The binder covered a patch of loops, strand edges and a short helical stretch on a galectin from Caenorhabditis briggsae, a surface mixing exposed aromatic rings with small polar and charged side chains.

The target sequence: MEDFPHSLCATWHLPIAQNLHEIKFVHLVGVGATVIHVDGEVVLHRSSYSGKSGKDHFQIKSADCLITVISTATIHECILYVNGKRFSEYAKWYSNHFATWKPKIVGVDIRVVLDKSTMELWANGRVVECTTNFTESGTIRNFELDPNMKIPSAIVTSDKEYSNHTLMVDGEMVPLFEEIDEKEHKLEF

The starting design, a helical minibinder of 67 residues: MKKKKRKKKFFKKLFEFFKDYNKPKGLTNKEMKELLKELFEKLSKQFSEDDREFIEEVLEEALKKFE

Predicted structure:
Amino acid sequence: MEDFPHSLCATWHLPIAQNLHEIKFVHLVGVGATVIHVDGEVVLHRSSYSGKSGKDHFQIKSADCLITVISTATIHECILYVNGKRFSEYAKWYSNHFATWKPKIVGVDIRVVLDKSTMELWANGRVVECTTNFTESGTIRNFELDPNMKIPSAIVTSDKEYSNHTLMVDGEMVPLFEEIDEKEHKLEF
Amino acid sequence: MKKKKRKKKFFKKLFEFFKDYNKPKGLTNKEMKELLKELFEKLSKQFSEDDREFIEEVLEEALKKFE
Repeated sequence: MEDFPHSLCATWHLPIAQNLHEIKFVHLVGVGATVIHVDGEVVLHRSSYSGKSGKDHFQIKSADCLITVISTATIHECILYVNGKRFSEYAKWYSNHFATWKPKIVGVDIRVVLDKSTMELWANGRVVECTTNFTESGTIRNFELDPNMKIPSAIVTSDKEYSNHTLMVDGEMVPLFEEIDEKEHKLEF
Repeated sequence: MKKKKRKKKFFKKLFEFFKDYNKPKGLTNKEMKELLKELFEKLSKQFSEDDREFIEEVLEEALKKFE
């Protein structure tokens, strides 16, 4: 039975500052038809290969994005670049500059983001007001995670490792959330 | 004072992170100074009144590095 053209499909979750964006890529191998969605909206489509094939540029906010398709005899692979970095390298850069947590409150995830260069804090994209106090070994930043539930929360930063921050929600430590632990997307024959 | 030294350590590391983050943007010294002033304004609102004079002092020292 002759098969239809193979679909190369990929999804990335791209953090930019306080926001998380979803990138969906669909590419019909052999035909070259391509569709890219960002946050559910089509940002690029084409029905077939164009001259220099396999490179699709688009922009999300301040980020320059490029998806490339690399093909061998047995493997088709799509690679996302963000500001000239492979997605994995961008993710490492992001985690160096932003800390992310996803505490679950009454069955609902809340995405908490700290900008390490400004100390600005967001919950689900909304700026969070906090009170900061010096401690014996660093700082503690107190805030309420959910304004309706008034859940006491804090970020603890030590003098020793400024880049490491610990989130406490209702007295419990919340582990860091890695936005990106994604392998490059492949279609093997 | 021992406590003052520890408080300065916090801002020193924050300032280094601030520079590292903004360095690739190619900002002028004037633009960097404006961003730094905005940073410290937001930070002073988070801290107690007793710490605000100290924070202003640290800001003044940090701004001199962009002269």

At the start, the binder's first helix ran past the target's Phe134, Tyr162, Ser117 and His97, while its second lay against Thr118, Met119 and Glu120. Below, residues numbered above 67 are always the target's. Every binding verdict comes from a predicted interface, so structures and outcomes alike were computed rather than measured.

The first mutant, R6H/L14F, gave a large loss in predicted affinity. No reliable pose emerged. In the first helix, the binder's Arg6 had hydrogen-bonded to the backbone of Glu136, and Leu14 had rested on Ser117, Met119 and Tyr162. Histidine may have been too short, or phenylalanine too bulky.

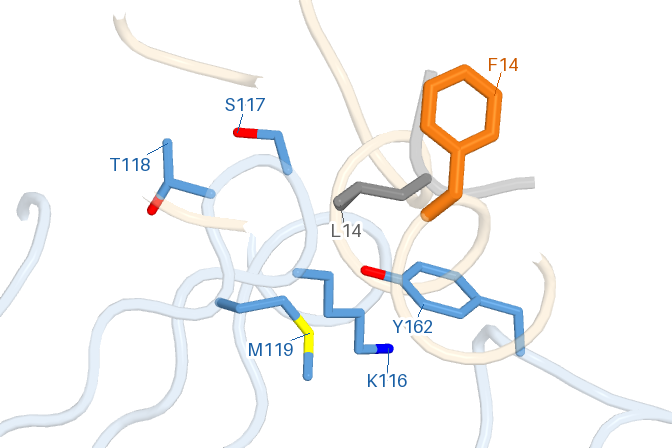
L14F overlaid on the earlier pose near Ser117, Met119 and Tyr162, with the old side chain gray, the new one orange and target residues blue. Here and below, any dashes link polar atoms that lie close in one sampled model; the text counts only contacts that most of the models share.

With F18Y/Y21K in the first helix, the binder's modelled hold tightened. Phe18 had only grazed the target's Ser117, whereas Tyr18 lay against both Ser117 and Thr118. Lys21 kept the old tyrosine's contacts with Trp93, His97 and Phe98, and added a salt bridge to Asp115 and hydrogen bonds to Ser117 and His97. Lysine plausibly suited this spot because its carbon chain can lie along rings while its charged tip reaches an acid. Both replacements were carried forward.

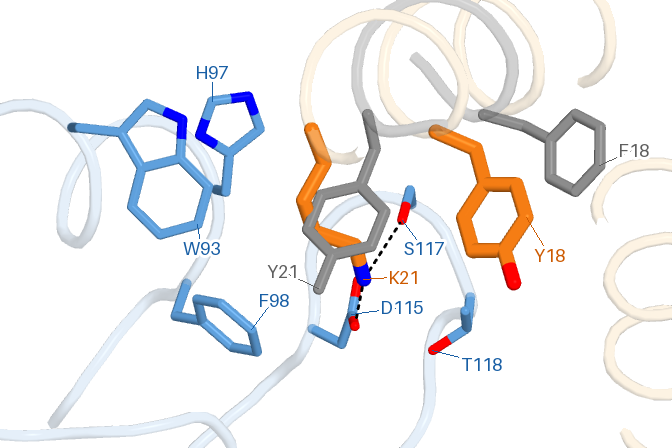
F18Y and Y21K with the target's Trp93, His97, Phe98, Asp115, Ser117 and Thr118.

L14K/S48P greatly weakened predicted binding. Leu14 had touched the target's Met119, but lysine found no lasting partner, and the binder shifted, losing the hydrogen bond from Asp20 to His97. Loop position 48 made no stable contact either way. A charge beside methionine could have been the problem, as could proline's constraint on the loop.

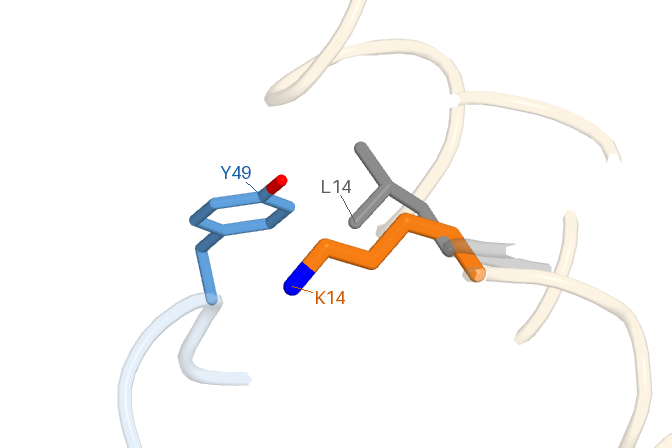
L14K, with the old binder overlaid on the new pose and the target's Tyr49 drawn.

Computed binding by F17H/K21L trailed that of the best design so far. The binder's His17 formed hydrogen bonds to Asn96 and Ser117 but gave up phenylalanine's contact with Tyr162. Leu21 touched only His97, and the salt bridge to Asp115 disappeared, as did the one between Lys42 and Glu120. The new hydrogen bonds apparently did not repay those losses.

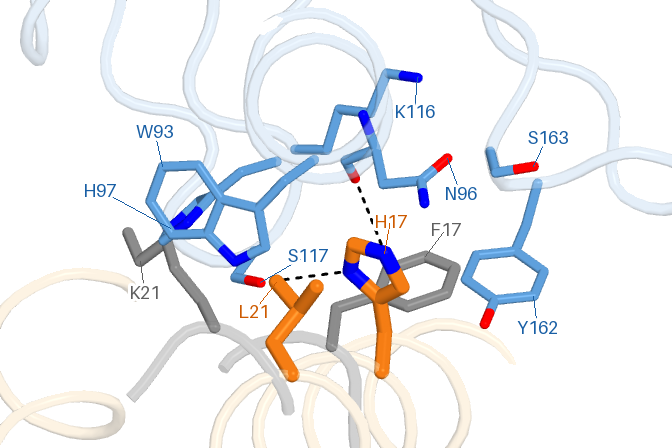
F17H and K21L with the target's Trp93, Asn96, His97, Ser117 and Tyr162.

R6A/F11I came out far behind in the prediction. In the best design so far, Arg6 paired with the target's Asp159 and bonded to the backbone of Thr135; alanine managed only a backbone hydrogen bond to Tyr162. Ile11 scarcely reached Phe134, which Phe11 had pressed against. Both shorter side chains gave something up, so either could have been responsible.

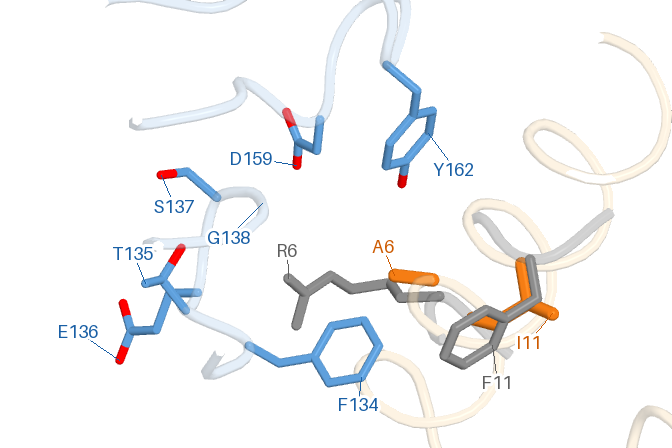
R6A and F11I with the target's Phe134, Thr135, Asp159 and Tyr162.

With F17Y/F47L, binding was expected to fall sharply. The binder could not be placed with confidence. Its Phe17 had contacted Ser117, Tyr162 and Ser163, while Phe47, in the loop after the second helix, had covered Thr132 and Phe134. The added hydroxyl may have fitted poorly, or the ring at 47 may have been missed.

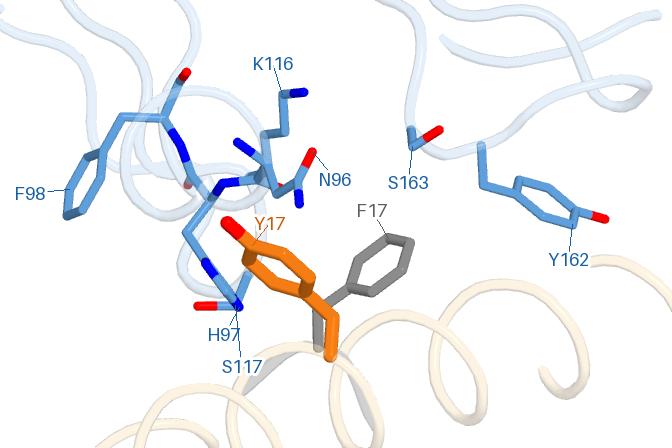
F17Y overlaid on the earlier pose near the target's Ser117, Tyr162 and Ser163.

L14K/Q46N brought a steep drop in predicted affinity. There was no dependable pose to inspect. The mutant put a charge where Leu14 had met the target's Met119, and shortened the second helix's Gln46, which had hydrogen-bonded to Arg141 and the backbone of Thr118.

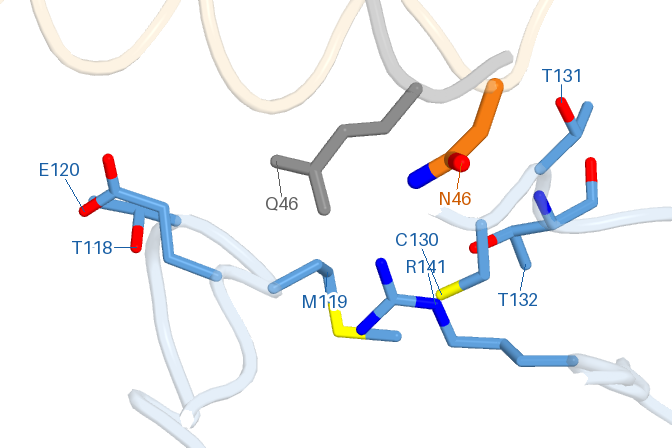
Q46N overlaid on the earlier pose near the target's Thr118, Met119 and Arg141.

With F17L/Q46N, the modelled grip grew firmer. The binder's Leu17 left Tyr162 and Ser163 and settled against His97, Lys116 and Ser117. Asn46 lost the bond to Arg141 but kept Thr118 and Met119, and its backbone bonded to Thr132. Phe47 also reached Met119, suggesting that the smaller side chains allowed a snugger fit. Both replacements were kept. Since Asn46 was acceptable here, Lys14 became the likelier cause of the previous loss.

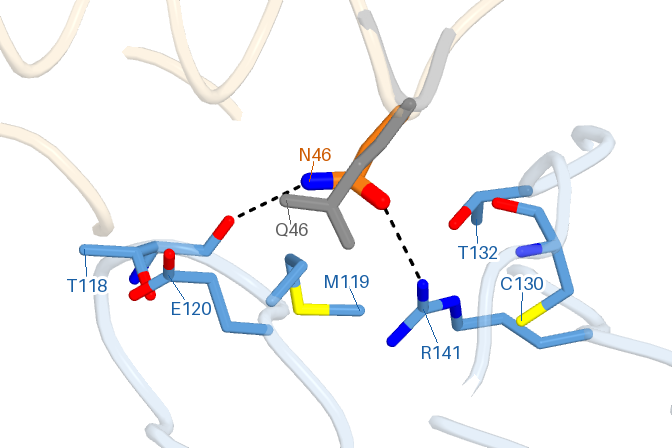
Q46N with the target's Thr118, Met119, Thr132 and Arg141.

F10Q/K13M weakened computed binding severely. No convincing complex formed in the model. The binder's Phe10 had spanned Phe134, Thr139 and Tyr162, with Lys13 also leaning on Tyr162. Glutamine is probably a poor substitute for a ring between two aromatics, although methionine's share of the loss was unknown.

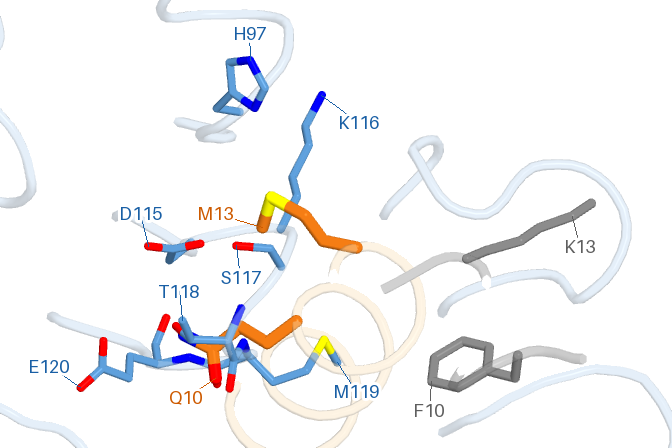
F10Q and K13M overlaid on the earlier pose, with target residues including Ser117, Thr118 and Met119.

Predicted binding by K9A/K13F fell far short of the best design so far. Again the pose was unresolved. The binder's Lys9 had only brushed the target's Tyr162, while Lys13 lay against it. A flexible chain may suit that ring better than a rigid phenylalanine, but the earlier contacts did not settle the cause.

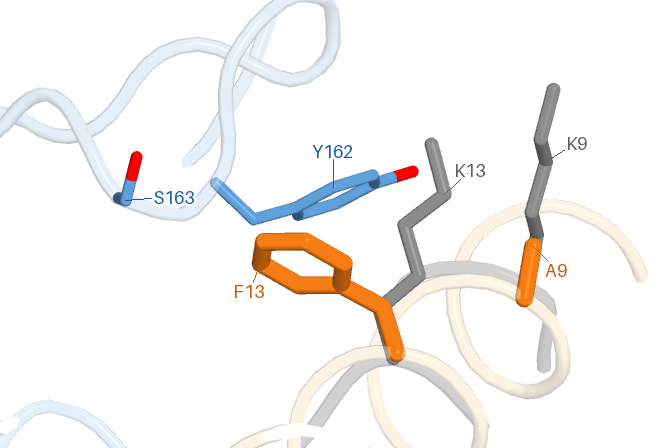
K9A and K13F overlaid on the earlier pose beside the target's Tyr162 and Ser163.

F11I/L14E finished well behind in computed binding. It produced no trustworthy pose. Isoleucine again removed a ring from Phe134, and glutamate put a charge where the binder's Leu14 now only skimmed Lys116, Ser117 and Met119. Even a lightly contacting position may be costly to charge if binding shields it from water.

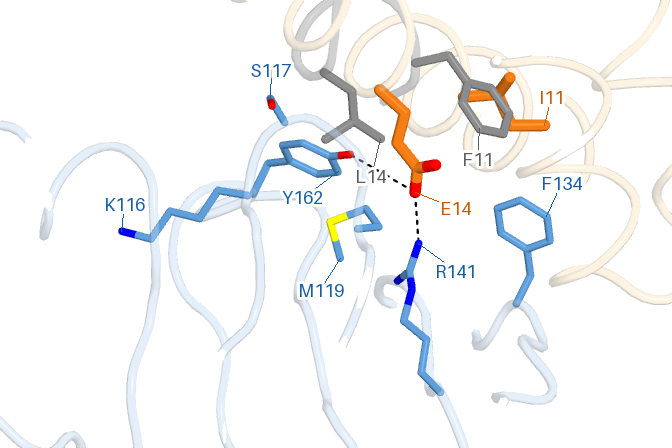
F11I and L14E with the target's Lys116, Ser117, Met119 and Phe134.

With F11Y/K42E, binding was expected to decrease greatly. The binder's Tyr11 still lay on Phe134, but Glu42, in the second helix, replaced a salt bridge to the target's Glu120 with two neighboring negative charges. Asp51 also lost touch with Phe134. Repulsion was the more obvious explanation, though the tyrosine was never tested alone.

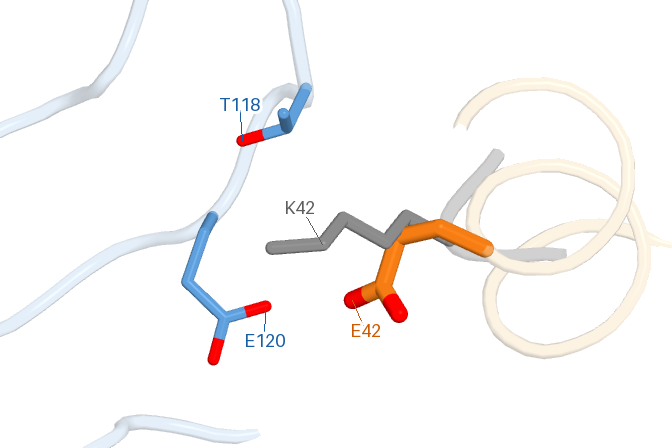
K42E beside the target's Thr118 and Glu120.

F10Y/L35A yielded a gain in predicted affinity. The binder's Tyr10 touched the same Phe134, Thr139 and Tyr162 as phenylalanine had, and position 35 in the second helix had no persistent target contact before or after. The contacts therefore did not explain the gain. Both replacements were carried forward.

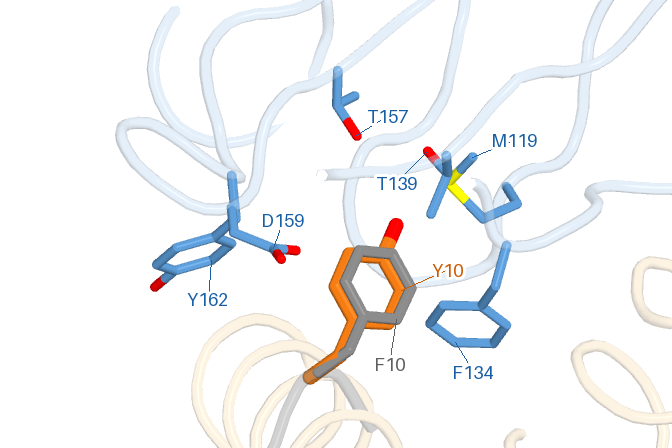
F10Y among the target's Phe134, Thr139, Asp159 and Tyr162.

With Y10T/L14K, the predicted hold loosened drastically. The model offered no firm placement. Threonine was probably too small to bridge the target's Phe134 and Tyr162, and lysine again put a charge at binder position 14, near Met119.

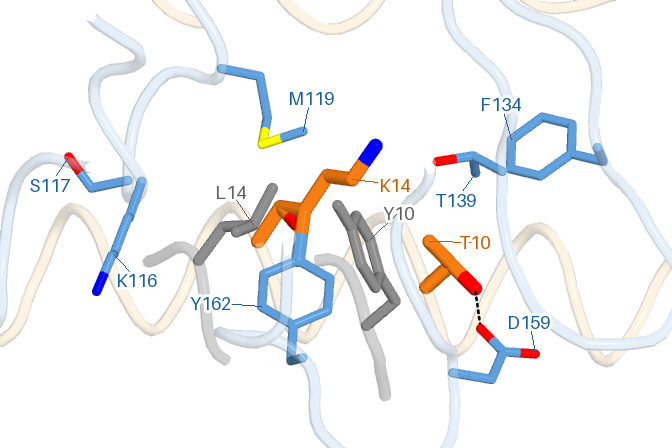
Y10T and L14K with the target's Met119, Phe134, Thr139 and Tyr162.

L17G/K42Q left modelled binding much weaker. Glycine, which also tends to destabilize helices, lost leucine's contacts with the target's His97 and Lys116. Neutral Gln42 made no lasting contact, forfeiting the salt bridge to Glu120. The binder shifted, pulling Tyr18 off Ser117 and Asp20 off His97.

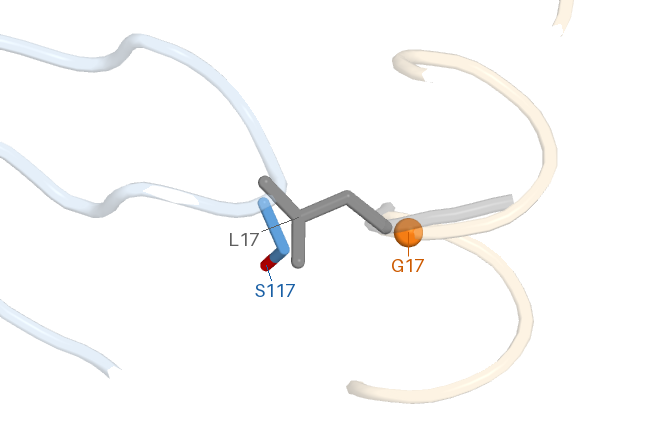
L17G near the target's Ser117, with the old binder overlaid on the new pose.

The best design overall carried F10Y/F17L/F18Y/Y21K/L35A/Q46N. It had a confidently modelled interface and was predicted to bind far better than the start.

Its sequence: MKKKKRKKKYFKKLFELYKDKNKPKGLTNKEMKEALKELFEKLSKNFSEDDREFIEEVLEEALKKFE

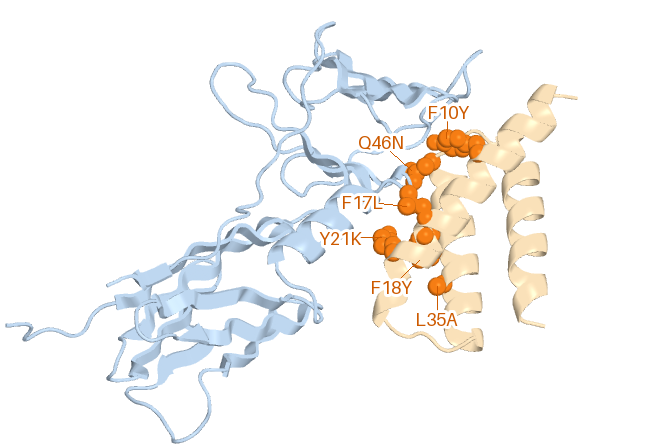
The final complex, with the target pale blue, the binder pale orange and side chains that differ from the start as orange spheres.

Because replacements always came in pairs, the lessons for single positions remain inferences. The predictions favored aromatic rings at binder positions 10, 11 and 47 around the target's Phe134, with Lys13 resting on Tyr162. They favored positive side chains facing the target's acids: Arg6 at Asp159, Lys21 at Asp115 and Lys42 at Glu120. Between these anchors, the preferred set was leucine at 14 and 17, tyrosine at 18 against Ser117 and Thr118, and asparagine at 46 beside Thr118 and Met119, with Asp20 bonding to His97. The changes to avoid, on these predictions, were a charge or bulky ring at 14, a non-aromatic residue at 10, 11 or 47, glycine at 17, and any replacement that gave up one of the three salt bridges.